Designing an antibody Fv against RPABC3

The starting design is an antibody Fv modelled against the strands and loops of Basidiomycota RPABC3, a subunit shared by RNA polymerases I, II and III.

Target: MAAAGILFDDLFTIRELDKGGPKFDRVSRLEAHSDNHDMNVTLDFHNELFPIQDKEKFSLALASDLNVDPTGQKDALDLSRLPSGTLADEWEYVMYGKVYKFDEGTQEKVKVYISFGGLLMCLEGNYRHISQITVGSEIYSLMRKS

Starting design: VH: QVQLQQSDAELVKPGASVKISCKASGYDVVVIAIHWVKQKPEQGLEWIGYIRLLLDRIKYNEKFKGKATLTADKSSSTAYMQLNSLTSEDSAVYFCKMGFTSYWGQGTTLTVSS VL: DIVMTQSQKFMSTSLGNRVSVTCKASQNIEKKLAWFQQKPGQSPKTLIYSASFRYSGVPDRFTGSGSGTDFTLTINNVQSEDLAEYFCQQSKSRPFTFGGGTKLEIK

Co-folded model of the target and the binder:
């Protein structure tokens, strides 16, 4: 098993930053598209802690509870070995939150909604890439500039 | 405004220990790693390590294992670096910084003098 | 450890000129490089991240370029407030090492 607890990972390119202008001090909203899985993400983030600009790329991973270990030890996830082969050891920006909504239907694309203490993420795309994400679960977002 | 405020300059004797603090304002310290950097006059900058409470991760430069101990207090948004068994080689300015952002503390001058 | 080399320790120039500060990595670090400015008696301040992106509030006369092992910070139209020491730092792998610094003097 390569990376227990990793629910999703991809590389995103920012397409829009603060569309319509910023609404909150120190919080920005990005819209980005993934390089590998044809996913769309809309994400609120602390713009002074994760300075990033239009057209930049970033890695995004979603992980389950970092304290889950069959041996009962409280070890951090091994973030150096992601399934995509992305080096993750030096994650720059980490948020903790809860999955609060999953819009599934018979359509090709579904949406999952995650709240990180009021900062919102909407991840949209084919169900097969986000099928391990369940409503009510606790989740970590891990972000790094490429 | 994001700000990192470090504790005051220290003058200590060889063999002692010192604990330098770095208090974050404007953001919760658990969201981003706090890095520590040593600057000696005319010798440049050395990366000591980082602490990230959210991931329960502490990583050290091998050179500083046993010399430095990094801790943090989530409730006060304060990171700490303890330096042990001080010698004159530990005399330097020590900085904390928020990850790879532009936010550096003001520096804490440590003078180890017999 | 990745060694970061700034071969020029001192540079001197006049107001309005263009200067280039170089930084060489001992191995491929992709674009995982930052440039810092440190004025006398002050903390370092980030100018450039990811080799070429300016930090918020940094004048556009500062530009970064390079990838792999060879990196350049270019300062166009040098101003008097640019009197400082300039450092590079790699973020590819731990320990996150710094260059030795380049002191810019303005006549």

Numbering is sequential along each chain. Heavy-chain Y27 lies against target R26 and H46, heavy-chain I32 and T101 against target L49, and heavy-chain L55 against target L66. Light-chain Y49 rests on target P51, E56 and K145, light-chain K32 sits near target R144, and light-chain R94 forms a salt bridge with target E90.

All structures here, and the effects of all mutations, are computed rather than measured. Each variant is made from the running best and compared with it.

What is the predicted consequence for target engagement of light-chain K to H at position 32 and F to S at position 53?

Result: Probably stronger engagement. In CDR-L1, lysine holds a positive charge near target R144, whereas the largely neutral histidine hydrogen-bonds to that arginine and packs against target S146. In CDR-L2, serine replaces a ring lying against target E56 with a hydrogen bond to it. Relieved repulsion and a better polar match may both contribute. This variant becomes the running best.

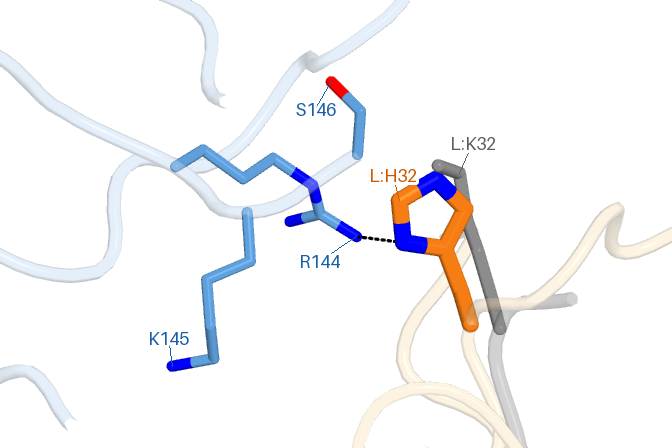
Light-chain K to H at position 32 beside target R144, K145 and S146, with the old side chain gray, the new one orange and the target blue. Each close-up shows one of several predicted models, with close polar atoms joined by dashes; some don't hold up in repeat predictions, and the text doesn't count them.

Are heavy-chain Y to G at position 50 and M to S at position 98, with light-chain K to P at position 92, predicted to make this binder stickier?

Result: No, far less sticky, and the model cannot place the binder reliably. Heavy-chain Y50 packs against and hydrogen-bonds to target E90, which glycine cannot reproduce. The other two original residues only graze the target, though replacing them could disturb the CDR3 loops. The running best stays.

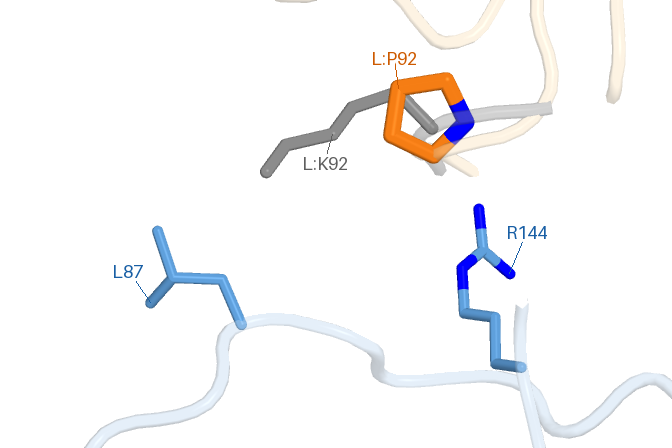
Light-chain K to P at position 92 near target L87 and R144, with the variant laid onto the earlier pose.

Hypothetically, would heavy-chain L to I at position 55 and R to Y at position 57, with light-chain F to L at position 96, make binding worse or better?

Result: Much worse in the prediction, again without a dependable pose. In the running best, heavy-chain L55 fits against target L66, V94 and Y140, heavy-chain R57 forms salt bridges with target D75 and E90, and light-chain F96 packs against that same E90. Lost charge pairing and altered shape are both plausible causes. Nothing is kept.

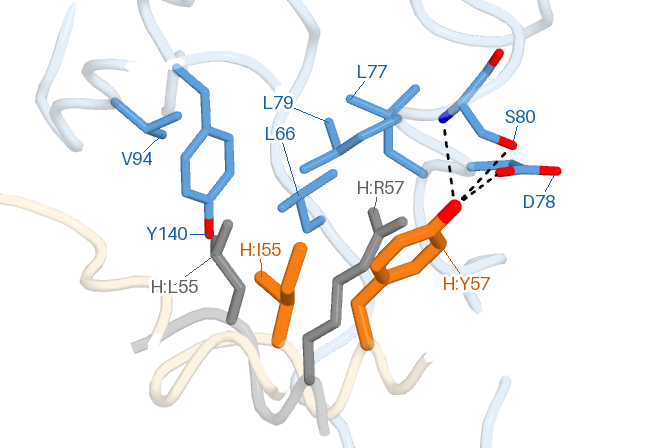
Heavy-chain L to I at position 55 and R to Y at position 57, near target L66, L79, V94 and Y140.

How are heavy-chain R to Y at position 57, with light-chain H to R at position 32 and Y to F at position 55, expected to affect engagement?

Result: Probably weaker engagement. Heavy-chain Y57 finds no lasting contact to replace the arginine's salt bridges. Light-chain R32 pairs with target E92 but brings positive charge back beside target R144, while light-chain F55 preserves the packing on target P51. The lost salt bridges are a likely cost, and the variant is dropped.

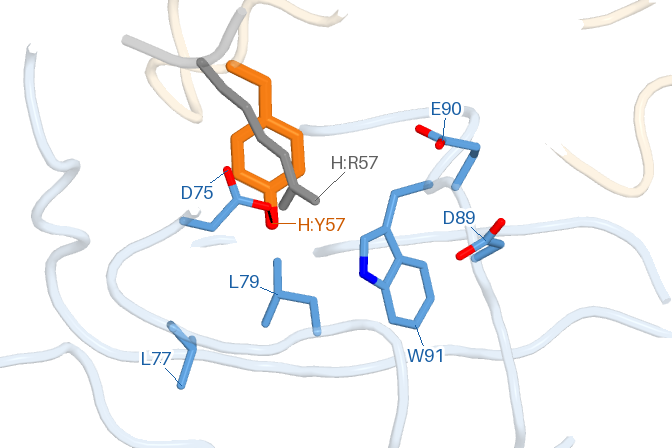
Heavy-chain R to Y at position 57 near target D75, D89 and E90.

Do heavy-chain V to L at position 31 and L to F at position 55, with light-chain R to E at position 54, make the modelled binder stickier?

Result: No, much less sticky, and the binder shifts. Heavy-chain position 31 loses its backbone hydrogen bond with target V94. Heavy-chain F55 leaves the leucine's site for target L79 and L142, suggesting that the ring fits that site poorly. Light-chain position 54 keeps its backbone hydrogen bond to target Q53 despite the charge reversal. The running best is unchanged.

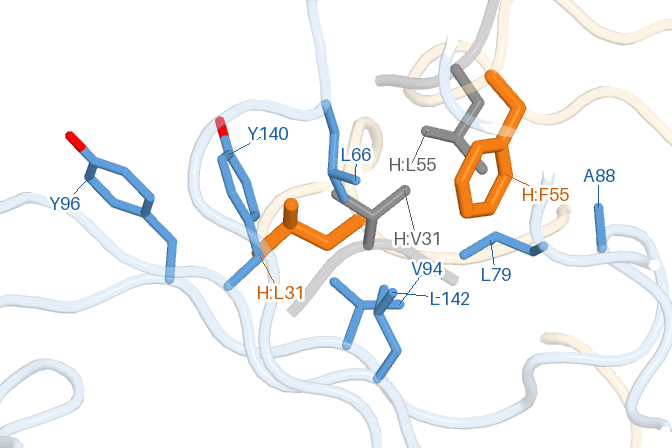
Heavy-chain V to L at position 31 and L to F at position 55 near target L66, L79, V94 and Y140, with the old binder laid onto the new pose.

Would heavy-chain T to Y at position 101 and S to L at position 102, with light-chain R to V at position 94, worsen or improve predicted binding?

Result: Improve it. In CDR-H3, threonine packs on target L49 and serine has no stable partner. Now tyrosine lies against target P51 and hydrogen-bonds to target E92, while leucine covers target L49 and P51. Light-chain V94 gives up the salt bridge to target E90 but gains packing and a backbone hydrogen bond with target D89. Fuller coverage of the nonpolar patch may help, though no mutation is tested alone. All three enter the running best.

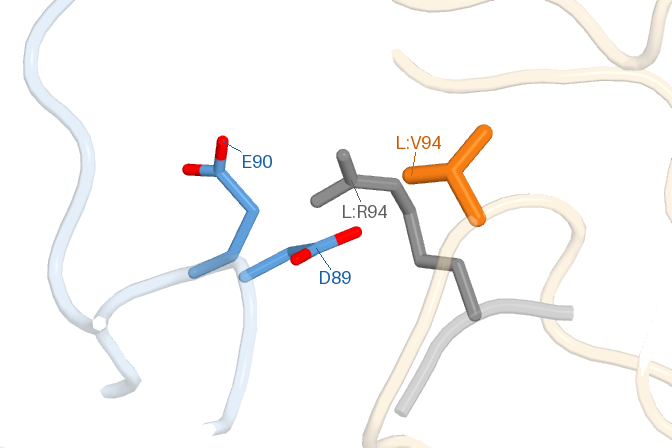
Light-chain R to V at position 94 beside target D89 and E90.

What should happen to engagement with heavy-chain Y to S at position 101, plus light-chain S to A at position 50 and S to M at position 93?

Result: Probably far weaker engagement. Heavy-chain S101 appears too short to reach target P51 or E92. Light-chain position 50 still rests on target K145, and position 93 still only brushes target D89, so the missing tyrosine is the likeliest cause. The variant is set aside.

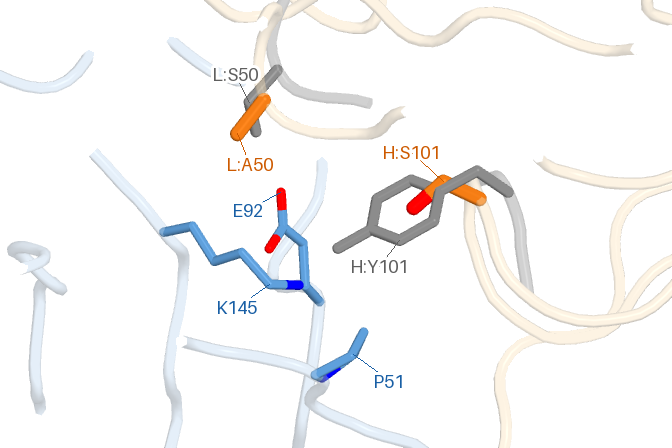
Heavy-chain Y to S at position 101 and light-chain S to A at position 50, near target P51, E92 and K145.

Are heavy-chain R to Y at position 57 and light-chain E to G at position 30 expected to make the binder stickier?

Result: No, less sticky. The tyrosine merely skims target S80 and D89, forfeiting arginine's salt bridges and its hydrogen bond to the backbone of target L77. Light-chain position 30 has no persistent contact either way. Every variant with this tyrosine fares worse, suggesting that the acidic surroundings prefer arginine. Neither mutation is kept.

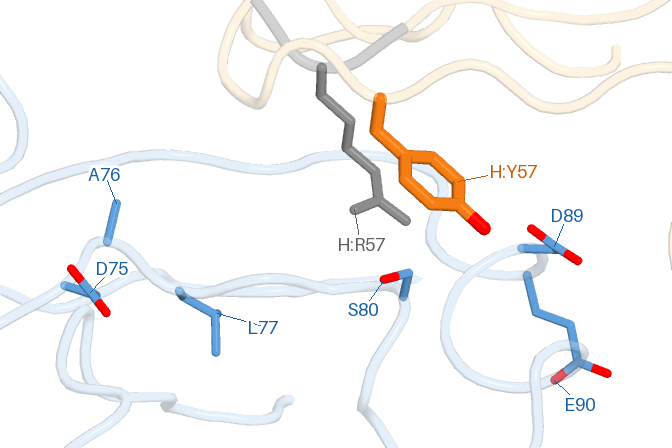
Heavy-chain R to Y at position 57 near target D75, L77, S80, D89 and E90.

Hypothetically, would heavy-chain V to L at position 31 and light-chain S to R at position 93 make binding worse or better?

Result: Better, as modelled. In CDR-L3, arginine turns a glancing contact with target D89 into a salt bridge. Heavy-chain L31 loses valine's packing and backbone hydrogen bond with target V94, although nearby heavy-chain G26 and Y27 gain hydrogen bonds to target R26 and E48, respectively. The salt bridge is the simpler explanation, since the leucine also appears in a much weaker variant. Both mutations join the running best.

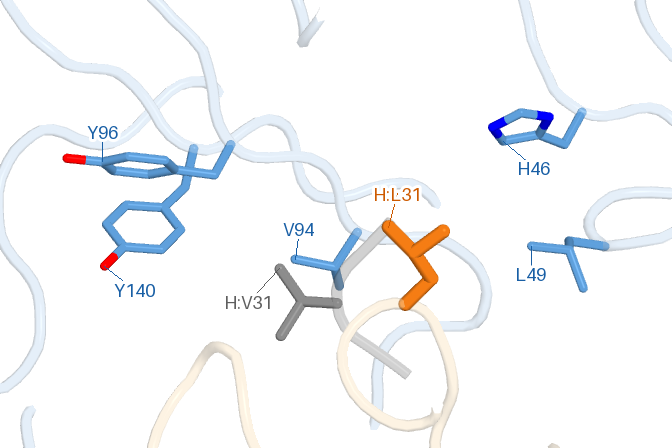
Heavy-chain V to L at position 31 near target H46, L49 and V94.

What is the predicted effect on engagement of heavy-chain F to L at position 100 and light-chain Y to L at position 55?

Result: Probably little change. Heavy-chain L100 packs against target E90 and E92 as phenylalanine does, so a ring seems unnecessary there. Light-chain L55 adds a contact with target P51 without evident benefit. The running best stays.

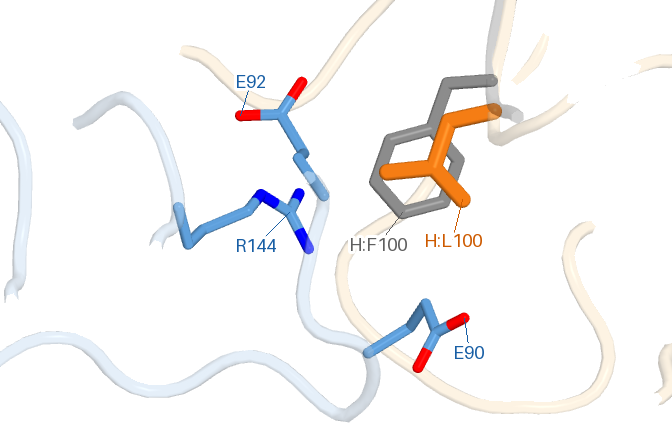
Heavy-chain F to L at position 100 beside target E90, E92 and R144.

Do heavy-chain L to G at position 31 and L to M at position 54 make the modelled binder stickier?

Result: No, far less sticky, and its position changes. In CDR-H2, L54 nestles against target V94, M95, Y96 and Y140, and methionine holds none of these contacts. The branched shape may matter more than hydrophobicity alone. Glycine removes only light contacts but could loosen CDR-H1. The variant is dropped.

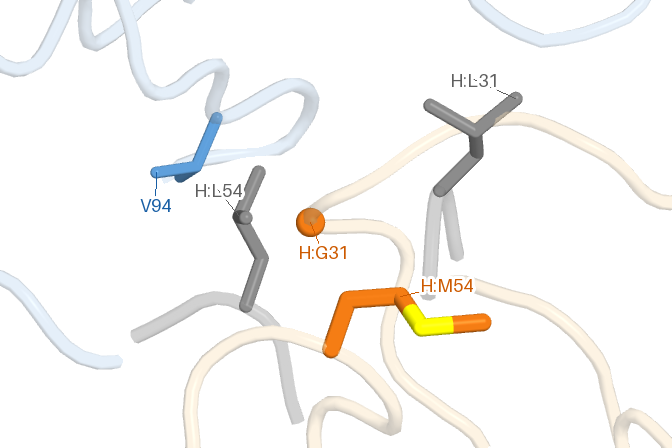
Heavy-chain L to G at position 31 and L to M at position 54 near target V94, with the old binder laid onto the new pose.

Would heavy-chain Y to Q at position 27 and light-chain R to Y at position 93 worsen or improve predicted binding?

Result: Worsen it. Heavy-chain Y27 spreads across target R26, H46, E48 and L49 and hydrogen-bonds to the glutamate, while glutamine makes only faint contact. Light-chain Y93 cannot maintain the salt bridge to target D89. Either loss could be responsible, and neither mutation is kept.

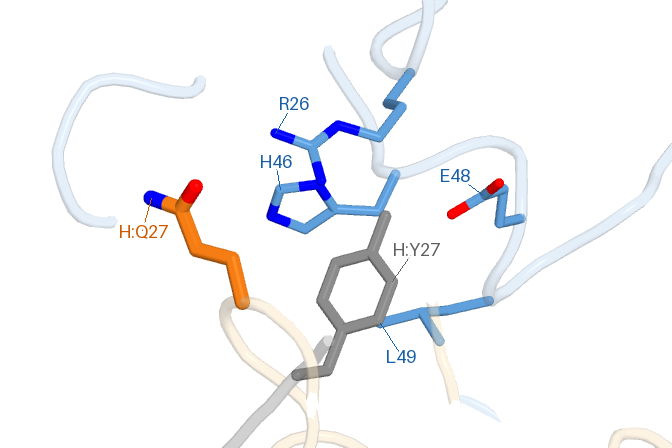
Heavy-chain Y to Q at position 27 near target R26, H46, E48 and L49.

How should engagement respond to heavy-chain Y to F at position 27 and L to Y at position 31, with light-chain S to G at position 50?

Result: Probably much weaker engagement, in a shifted pose. Heavy-chain F27 lacks the hydroxyl that bonds to target E48 and retains only target H46. Heavy-chain Y31 gains packing on target V94, Y96 and Y140, but its bulk may displace the binder, as heavy-chain I32 and Y50 lose contacts. Light-chain G50 gives up a marginal touch on target K145. The running best holds.

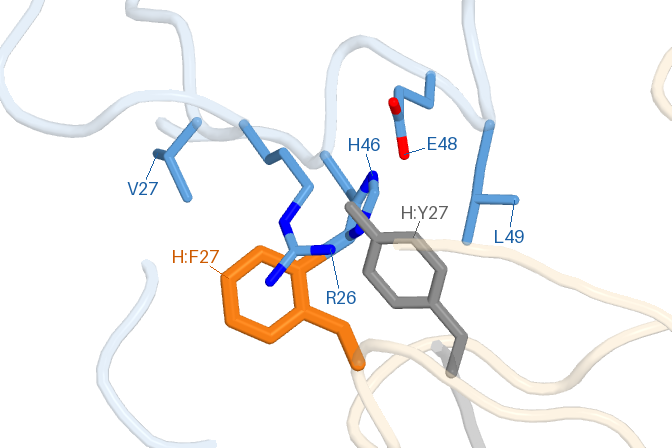
Heavy-chain Y to F at position 27 near target R26, H46, E48 and L49.

Are heavy-chain Y to V at position 101 and light-chain S to N at position 53 predicted to make the binder stickier?

Result: No, much less sticky. Valine scarcely reaches target P51 and cannot form tyrosine's hydrogen bonds to target E92 and K145. Asparagine preserves the bond to target E56 and adds packing on target Q53, so the tyrosine again looks like the important loss. Nothing carries forward.

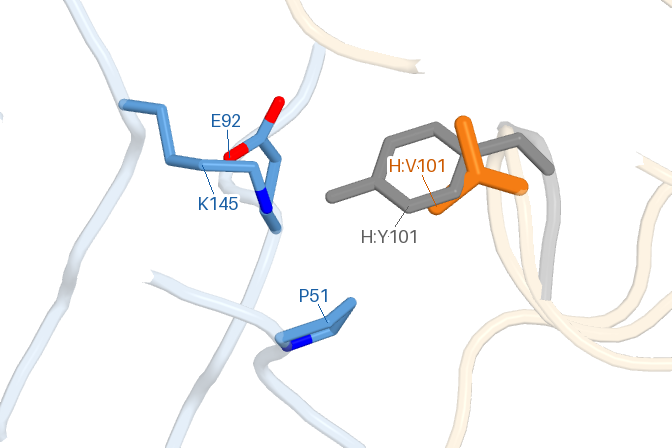
Heavy-chain Y to V at position 101 near target P51, E92 and K145.

Hypothetically, would heavy-chain L to V at position 55 and L to D at position 102 make binding worse or better?

Result: Far worse in the model. The shorter valine keeps target L66 and Y140 but loses target V94 and L142. Aspartate abandons close packing on target L49 and P51 and puts negative charge near target E48. Both plausibly hurt, and the variant is set aside.

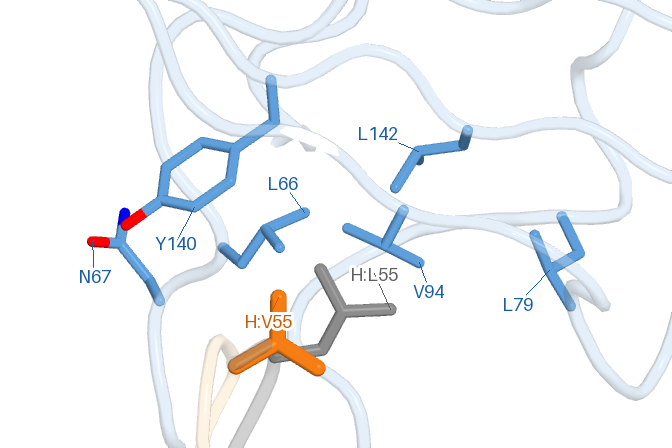
Heavy-chain L to V at position 55 near target L66, V94, Y140 and L142.

What is the expected consequence for engagement of light-chain H to R at position 32, S to T at position 53 and F to L at position 96?

Result: Probably about the same engagement. Arginine places like charge beside target R144 but packs against it and hydrogen-bonds to the backbone of target K145. Threonine loses the bond to target E56, and leucine loses the packing on target D89 and E90. Gains elsewhere, including a salt bridge from heavy-chain R57 to target E90, may compensate, but the contacts do not fully explain the tie. The running best stays.

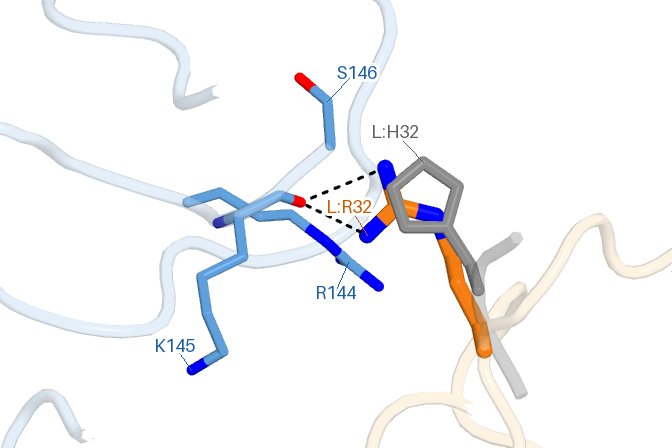
Light-chain H to R at position 32 beside target R144, K145 and S146.

Do heavy-chain Y to D at position 27 and light-chain V to Y at position 94 make the modelled binder stickier?

Result: No, less sticky. Aspartate only grazes target H46 and L49, losing tyrosine's broad packing and its bond to target E48. Light-chain Y94 keeps the backbone hydrogen bond to target D89 but not valine's packing. Both lost contacts may count, and neither mutation is kept.

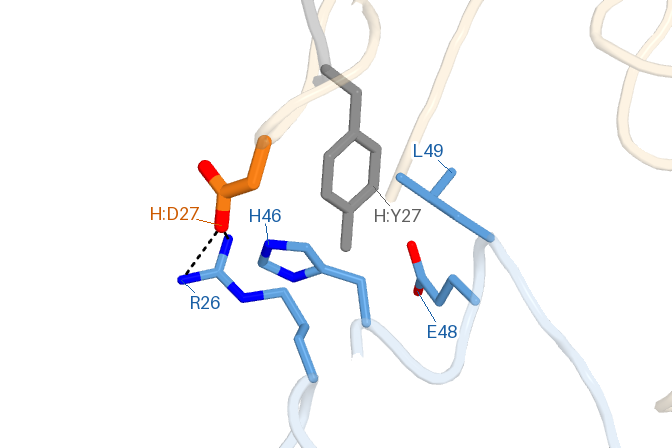
Heavy-chain Y to D at position 27 near target R26, H46, E48 and L49.

The overall best carries heavy-chain L31, Y101 and L102 with light-chain H32, S53, R93 and V94. It is predicted to bind far better than the starting design, with a confidently modelled interface.

Final design: VH: QVQLQQSDAELVKPGASVKISCKASGYDVVLIAIHWVKQKPEQGLEWIGYIRLLLDRIKYNEKFKGKATLTADKSSSTAYMQLNSLTSEDSAVYFCKMGFYLYWGQGTTLTVSS VL: DIVMTQSQKFMSTSLGNRVSVTCKASQNIEKHLAWFQQKPGQSPKTLIYSASSRYSGVPDRFTGSGSGTDFTLTINNVQSEDLAEYFCQQSKRVPFTFGGGTKLEIK

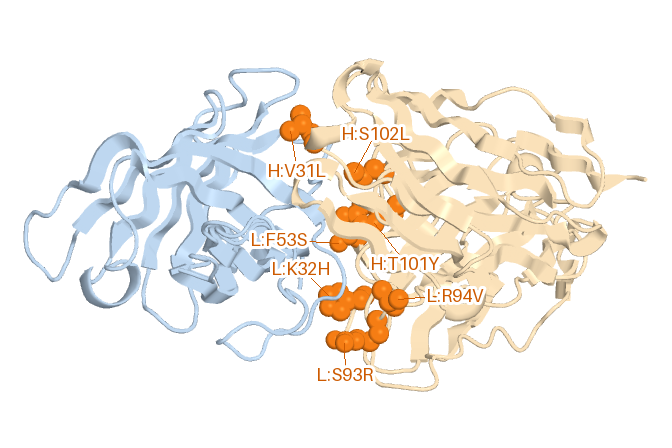
The whole final complex, with the target pale blue, the binder pale orange and side chains that differ from the start as orange spheres.

What does this target want? With the caution that mutations are only tested in groups, the predictions favor leucines at heavy-chain 54 and 55 against the patch around target V94 and Y140, and at heavy-chain 102 over target L49 and P51. They favor tyrosines that both pack and hydrogen-bond: heavy-chain 27 by target H46 and E48, heavy-chain 101 by target P51 and E92, and heavy-chain 50 by target D89 and E90. That acidic loop also suits arginines at heavy-chain 52 and 57 and light-chain 93, with valine at light-chain 94. Histidine at light-chain 32 and serine at light-chain 53 suit target R144 and E56, though these positions appear more forgiving, as does heavy-chain 100. The predictions argue against shrinking the key tyrosines, reshaping the CDR-H2 leucines, exchanging arginine for tyrosine beside the acidic loop, or placing an acid over target L49 and P51.